Scientist: The surface the binder covers is a patch where aromatic and greasy side chains sit beside charged ones of both signs. It belongs to a DUF1460 domain-containing protein from Bacteroidales, and the binder is an 86-residue minibinder.

Target sequence: MKKWMVFVWSTLVCMACSAQEKADYTPEDRAIFDTYVQAMQGKEHLPLGDLLVETAKFFKDRPYVASTLEKEPERLVINLRELDCTTLVESVLALARTVKAGNPSFEAYAGQLKQLRYRQGEIHDYTDRLHYFSDWIHENRRKGIVRDVTSAIGGEPYRLKMSFMSAHPDKYRQLKAHSEWVKVMREKEQEISSRETYACIPEKEIERCGSGMRNGDIVCFVTNIEGLDISHVGFIDREGEMLTFIHASSSAGKVIVNPESLQTYVTDGKRTTGVMIVRPQEP

Starting binder sequence: MSRKLRLAKKLEKIVLKLASKKDKKKAEKIFEQYIEILEIEEKGEEEFESLSELNQFLEIERDFRKLIRKYSKNKEVRRLYEELVK

Modelled complex:
Amino acid sequence: MKKWMVFVWSTLVCMACSAQEKADYTPEDRAIFDTYVQAMQGKEHLPLGDLLVETAKFFKDRPYVASTLEKEPERLVINLRELDCTTLVESVLALARTVKAGNPSFEAYAGQLKQLRYRQGEIHDYTDRLHYFSDWIHENRRKGIVRDVTSAIGGEPYRLKMSFMSAHPDKYRQLKAHSEWVKVMREKEQEISSRETYACIPEKEIERCGSGMRNGDIVCFVTNIEGLDISHVGFIDREGEMLTFIHASSSAGKVIVNPESLQTYVTDGKRTTGVMIVRPQEP
Amino acid sequence: MSRKLRLAKKLEKIVLKLASKKDKKKAEKIFEQYIEILEIEEKGEEEFESLSELNQFLEIERDFRKLIRKYSKNKEVRRLYEELVK
Repeated sequence: MKKWMVFVWSTLVCMACSAQEKADYTPEDRAIFDTYVQAMQGKEHLPLGDLLVETAKFFKDRPYVASTLEKEPERLVINLRELDCTTLVESVLALARTVKAGNPSFEAYAGQLKQLRYRQGEIHDYTDRLHYFSDWIHENRRKGIVRDVTSAIGGEPYRLKMSFMSAHPDKYRQLKAHSEWVKVMREKEQEISSRETYACIPEKEIERCGSGMRNGDIVCFVTNIEGLDISHVGFIDREGEMLTFIHASSSAGKVIVNPESLQTYVTDGKRTTGVMIVRPQEP
Repeated sequence: MSRKLRLAKKLEKIVLKLASKKDKKKAEKIFEQYIEILEIEEKGEEEFESLSELNQFLEIERDFRKLIRKYSKNKEVRRLYEELVK
């Protein structure tokens, strides 16, 4: 008598680590997520770039707060209440990807955010967080989440020379407290510096290259600070004839559509020498 | 008081005289933020919880530079700023 064997390939076989992870969030963050999902009803089919602009504008006027991720032990922080330039980009991209994937849930959003923020989507410690945005670009390009379009739209080859965090460990609370992580950060800096994949649109070329920039592109402001890559980020947003961007502005104290053009913003910045343009990909 | 602090406060006095009533409150805030950064730098007290806080300092410097450019037709504003950023 042959036994009928039905092999059910269950996604539950190795769930122990994922099921035990705790995201750090408040009831207000869940409420903001629910409000966002409701606001995006009827907009789910927009091209991703347009949905990203809609999503970023949903956060307009939210307070600017830096360093909201600095929790020990390292864990996934979900903070939709208040944002800095990087957490705005990560939150908006994760939200829009969650909506595009269908059946949006807070748990699906958490998974998207974890994938964007952490190397290989894994949290072991502080050094797994993608602190340098050039490394964030590389990791998320490898994941197929973004494409670096800087070269395609007129950018020139650009070599990064990374050292900032490992050269200033006493200036970072967690590196000061965990000297073993300084070596890990130095190794990451050396890896980033060895990459020949980056391009940059110099300050003087931004207006000329602007026709190649699309709504929802991530604009990354390249800095001349020794050992550092990118000082600020936002989403490209074309407001009529003005090419501008949406960002969490510390000077405004909140998320804004920048009132001046991208060209003017870069020209005003002594520490900004050009931009990289990174294009989120449909999930 | 350090050289940079003296220059910044002298520059503030001139810019606030030039500012319209509409613009004066914003100019006061930008100078307050910039002077606070100078005070932190002089004491060697720069400390970051993250790279995000570095960006915050850079945004204040950007706002300051933009404010000074608005009044740069005044020769003394240009002279003081050039000395300040040396």

What holds the two together at the outset?

Colleague: A binder loop, residues 46 to 50, and the helix after it, helix 3. In the loop, F48 packs on the target's K171 and Y172. At the start of the helix, L51 sits among the target's Y132, F164, M165, Y172 and L228. Further along, polar and charged binder residues take over: E61 pairs with the target's R271, R62 bonds to its Y265, and R69 pairs with its D268. Structures and outcomes alike are computed, not measured: each edit's effect is inferred from how a structure prediction model rates the interface.

Scientist: Start in helix 3. How does L51V together with K66E change predicted affinity for the target?

Colleague: It probably lowers it, and by a lot, so the working design stays. L51 fills that greasy pocket, while K66 pairs with the target's E260 and lies against its D268. The variant has no reliable predicted pose, so there are no new contacts to read. One possible reason is that E66 would put a negative charge near two acidic target residues. V51 is also smaller than leucine, and the pair can't be separated.

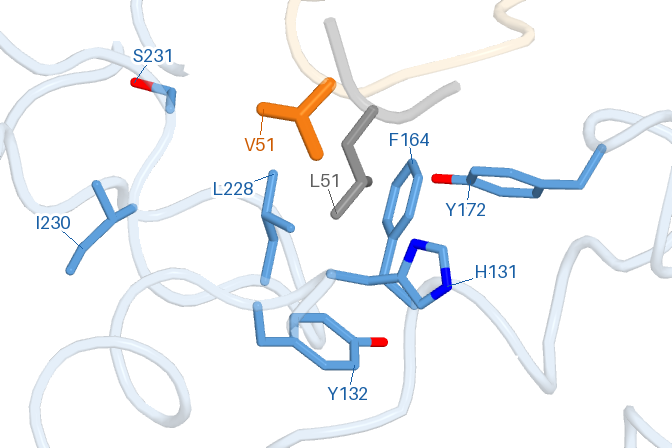
Close-up of L51V with the target's Y132, F164, Y172 and L228; the old side chain is gray, the new one orange and the target's residues blue. Only one of the repeated predictions is pictured each time, with dashes for its possible hydrogen bonds; the text counts only contacts that most of the models share.

Scientist: Now the loop, with E46R and E47I. Is that variant a poorer predicted binder than the working design?

Colleague: Yes, a poorer one by prediction, and it isn't carried forward. E46 only grazes the target's K171, and R46 does the same. E47 gives up a salt bridge with the target's K176, and I47 rests on K171 instead. F48 and L51 both lose their packing on Y172. R46 brings a positive charge close to a lysine, which may be part of the cost.

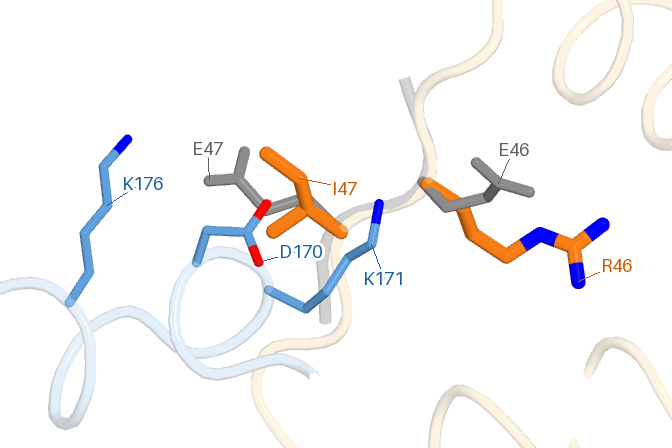
Close-up of E46R and E47I with the target's D170, K171 and K176.

Scientist: L58N in helix 3, with V85M in helix 4. Keep, cut, or indifferent?

Colleague: Cut; predicted binding worsens sharply. L58 packs on the target's I225 and R271, whereas V85 hardly meets the target, coming near only K270. The model settles on no dependable pose for the variant. Asparagine is polar, so it probably suits a spot beside I225 less well than leucine, though V85M came along too.

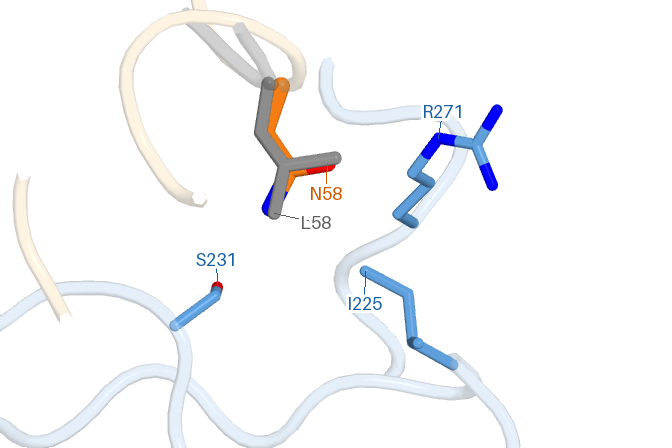
Close-up of L58N with the target's I225, S231 and R271.

Scientist: L58D with R62L, both in helix 3. Which direction does predicted binding move?

Colleague: Downward, and far, so the working design is unchanged. Again there is no trustworthy pose. What's at stake is L58's packing on I225 and R271, and R62's hydrogen bonds to the target's Y265 and T272. Leucine can't form side-chain hydrogen bonds, which may explain part of the fall; aspartate at 58 may explain some too.

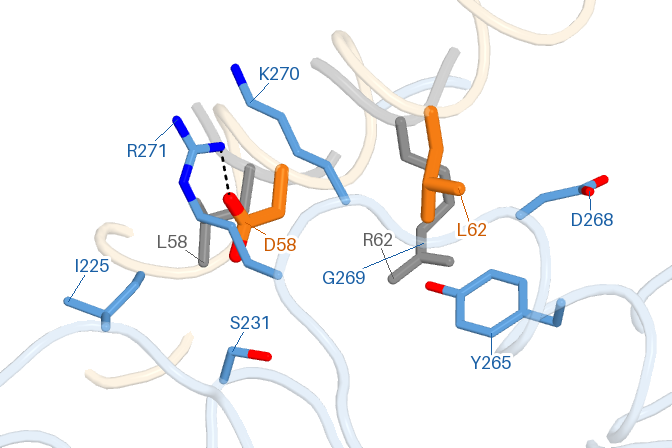
Close-up of L58D and R62L with the target's I225, Y265, D268 and R271.

Scientist: Claim: the variant with E49Y in the loop and R62M in the helix is a better predicted binder than the working design. Agree or disagree?

Colleague: Disagree; it is predicted to bind worse, and it's dropped. Y49 does well locally, packing on the target's S67, E70 and R173 and hydrogen bonding to R173. M62 still packs on Y265 and D268, but arginine's hydrogen bonds to Y265 and T272 are gone. Methionine's side chain is uncharged and nonpolar, so that loss is a plausible reason. L51 also lets go of F164 and Y172.

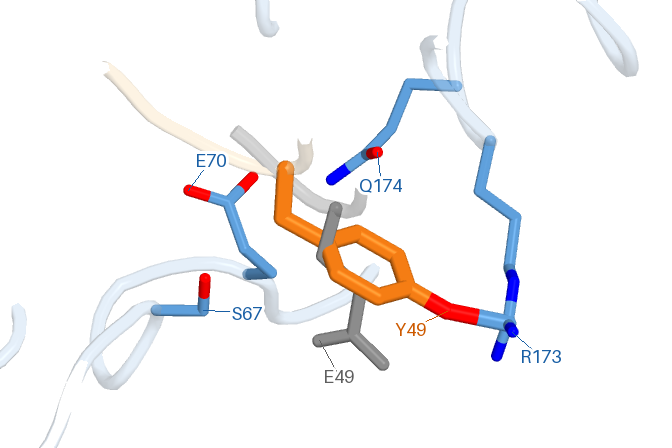
Close-up of E49Y with the target's S67, E70, R173 and Q174.

Scientist: If the binder carried S50E in the loop and L58I in the helix, would its predicted binding get stronger?

Colleague: No, it would be expected to weaken, so neither edit is kept. S50 hydrogen bonds to the target's S67. E50 loses that and sits close to E70, although it gains a salt bridge with R129. I58 keeps leucine's contacts with I225 and R271. Two negative charges near each other, E50 and E70, are one likely cost.

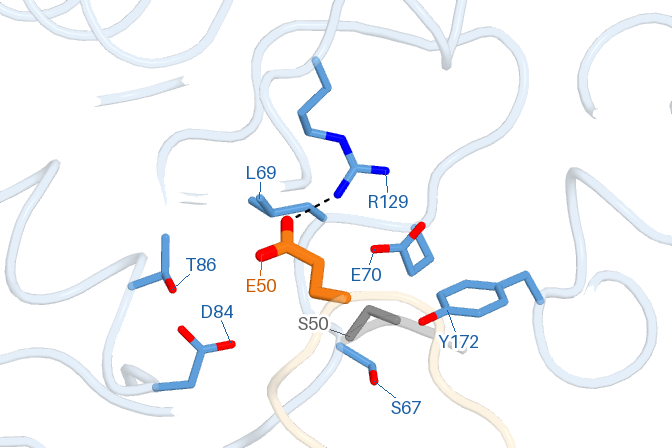
Close-up of S50E with the target's S67, E70 and R129.

Scientist: A single edit in helix 3, E61R. How does it change predicted affinity?

Colleague: It probably lowers it a great deal, and the working design stands. E61 forms a salt bridge with the target's R271. The variant gives no firm pose, but arginine would set positive against positive there, a likely reason for the drop.

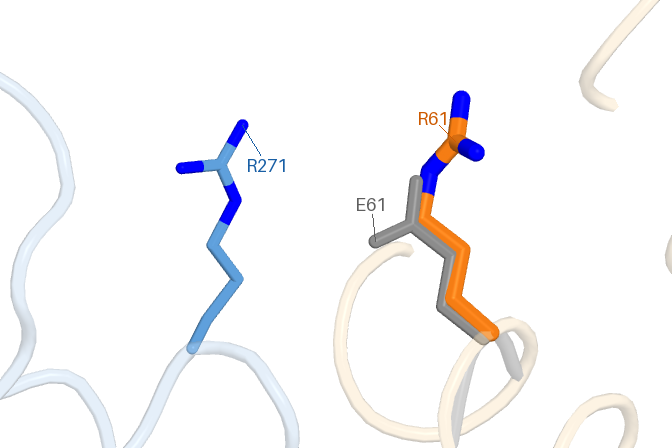
Close-up of E61R with the target's R271.

Scientist: D63F, two residues on. Is this variant a poorer predicted binder than the working design?

Colleague: Yes, much poorer by prediction, so D63 remains. It hydrogen bonds to the target's S251. Phenylalanine is bulky and has no polar group in its side chain to replace that bond, which probably counts against it. With no confident placement, the model can't show where the ring would go.

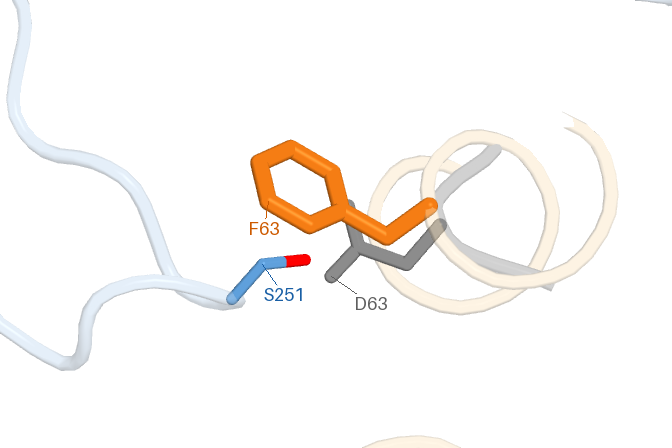
Close-up of D63F with the target's S251.

Scientist: R62Q, on its own this time. Keep, cut, or indifferent?

Colleague: Cut; predicted binding worsens. Q62 keeps a hydrogen bond to the backbone of the target's Y265 and still packs on Y265 and D268. It loses the bonds to Y265's side chain and to T272. New bonds appear elsewhere, from K29 to the backbone of S251 and from E59 to S249, yet they don't make up for it. Glutamine is shorter and uncharged, which may be why it falls short of arginine.

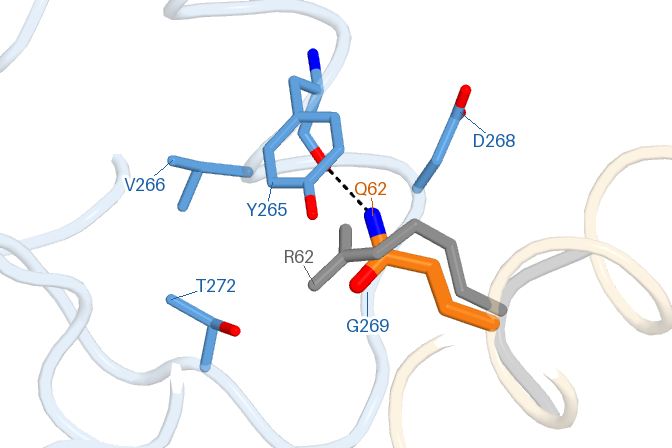
Close-up of R62Q with the target's Y265, D268, G269 and T272.

Scientist: Back to the loop, with F48G and S50Y. Which direction does predicted binding move?

Colleague: Downward, so the working design holds. F48 packs on the target's K171 and Y172 and pairs backbone to backbone with K171. G48 loses that pairing and makes only loose contact. Y50 does pack on F164, K171 and Y172, but S50's hydrogen bond to S67 is gone. Glycine has no side chain to pack with, a plausible reason, though S50Y isn't tested apart from it.

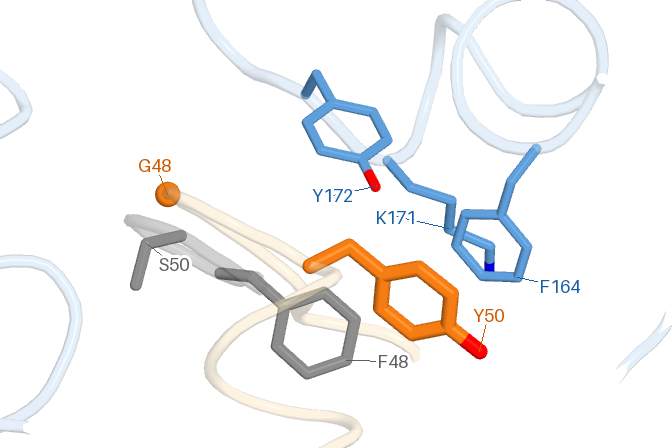
Close-up of F48G and S50Y, the old binder laid onto the new pose, with the target's F164, K171 and Y172.

Scientist: Claim: the K66I variant, a single helix 3 edit, is a better predicted binder than the working design. Agree or disagree?

Colleague: Disagree; the two are predicted to be about equal, and K66 stays. I66 gives up the salt bridge with the target's E260 but still packs on D268. Elsewhere, E49 now packs on R173. The contacts don't show why losing a charge pair costs so little here.

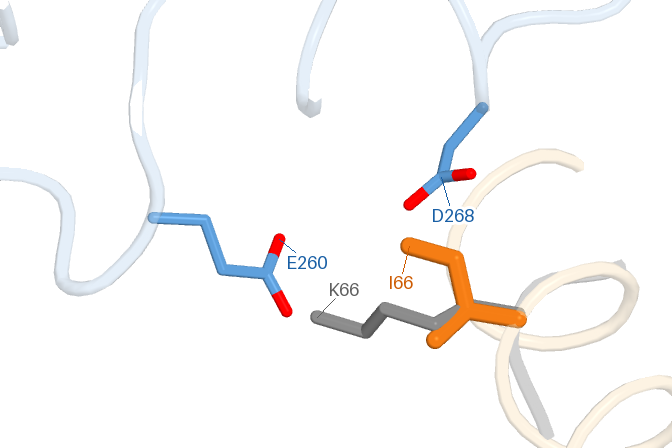
Close-up of K66I with the target's E260 and D268.

Scientist: If the binder carried L54M and L58E, both in helix 3, would its predicted binding get stronger?

Colleague: No, it would be expected to weaken, and both edits are left behind. Locally they look good: M54 keeps F164 and adds the target's I225 and L228, while E58 hydrogen bonds to S231 and T272. But F48, in the loop, loses its packing on K171 and its backbone pairing there. That lost hold is a possible reason, and nothing shows which edit is responsible.

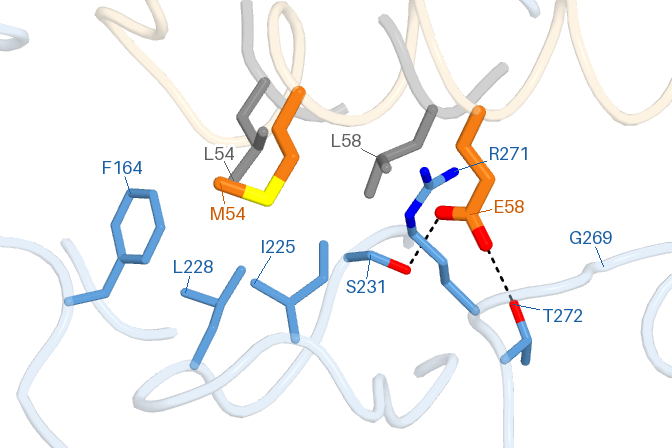
Close-up of L54M and L58E with the target's F164, I225, L228, S231, R271 and T272.

Scientist: S52G and E53V, at the start of helix 3. How do they change predicted affinity?

Colleague: They probably raise it, so this variant becomes the working design. S52 gives up a hydrogen bond to the target's D84, and G52 makes a backbone hydrogen bond to Y64. E53 loses its bond to S67, and V53 only brushes A66 and S67. Nearby, F48 adds packing on F164, E49 pairs backbone to backbone with K171, and S50 bonds to the backbone of S67. E47's salt bridge with K176 disappears. Glycine's lack of a side chain may let the backbone come closer to Y64, but the two edits aren't separated.

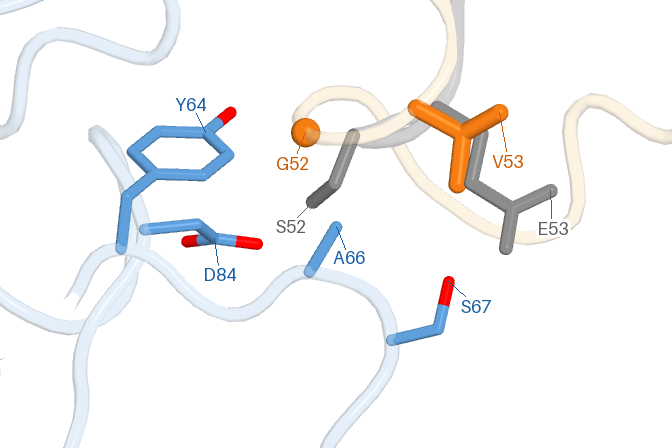
Close-up of S52G and E53V with the target's Y64, A66, S67 and D84.

Scientist: On that new background, E47K and F48Y in the loop. Is the variant a poorer predicted binder?

Colleague: No, a better one by prediction, and both edits are carried forward. Y48 keeps F48's packing on F164, K171 and Y172, keeps the backbone pairing with K171, and adds the target's H168. K47 sits near K176, like charge by like charge, which looks unhelpful. E49 gains a hydrogen bond to the backbone of R173. The extra aromatic contact with H168 may help, though the edits were made together.

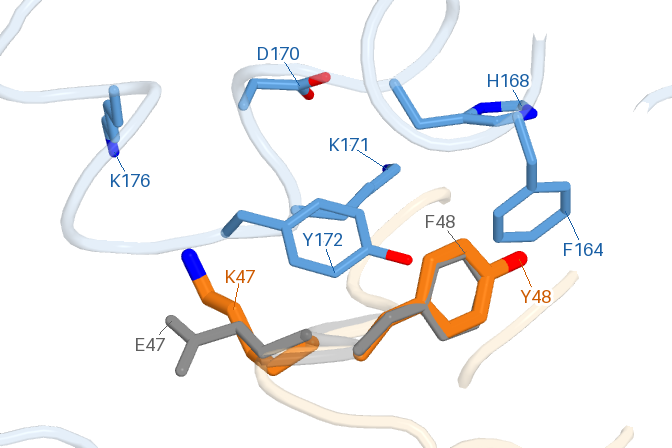
Close-up of E47K and F48Y with the target's F164, H168, K171, Y172 and K176.

Scientist: L58V alone, on top of those. Keep, cut, or indifferent?

Colleague: Keep; predicted binding improves, and V58 joins the working design. It packs on the target's R271 but no longer on I225. R65 gains a hydrogen bond to the backbone of G269 and loses its packing on K270. Valine is smaller yet still nonpolar, so it may fit here, but the contacts alone don't explain the gain.

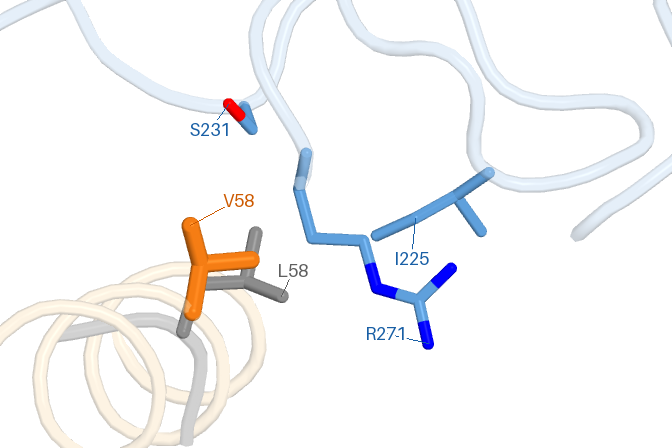
Close-up of L58V with the target's I225, S231 and R271.

Scientist: Which design ends up best overall?

Colleague: This last one, carrying E47K, F48Y, S52G, E53V and L58V. It is predicted to bind far better than the starting design; whether it binds in reality is unknown.

Final binder sequence: MSRKLRLAKKLEKIVLKLASKKDKKKAEKIFEQYIEILEIEEKGEEKYESLGVLNQFVEIERDFRKLIRKYSKNKEVRRLYEELVK

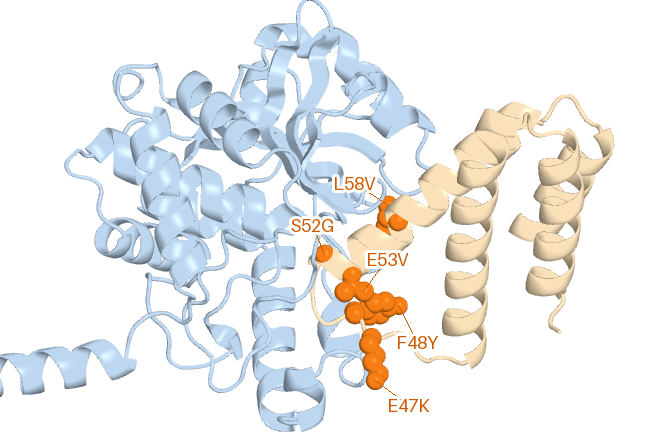
The whole final complex, target pale blue and binder pale orange, with the side chains that differ from the start as orange spheres.

Scientist: So what does this target want from a binder?

Colleague: In the loop, the predictions favor an aromatic residue at 48, against the target's F164, H168, K171 and Y172, and a small polar serine at 50, beside S67. Glutamate and tyrosine at 50 both appear in weaker variants, though always with a second edit. At 52 and 53, glycine and valine are favored as a pair.

In helix 3, position 58 favors valine. Asparagine, aspartate and glutamate there all came in losing pairs, and so did isoleucine, so being nonpolar isn't a guarantee. Keep an acid at 61 for R271, aspartate at 63 for S251, and arginine at 62 for Y265; even glutamine is predicted to cost binding at 62. Position 66 tolerates lysine or isoleucine, while glutamate is a risk near E260 and D268, though it was tried only alongside L51V.

Avoid placing like charges face to face, above all at 61, and don't judge an edit by its new contacts alone: several weaker variants gained some.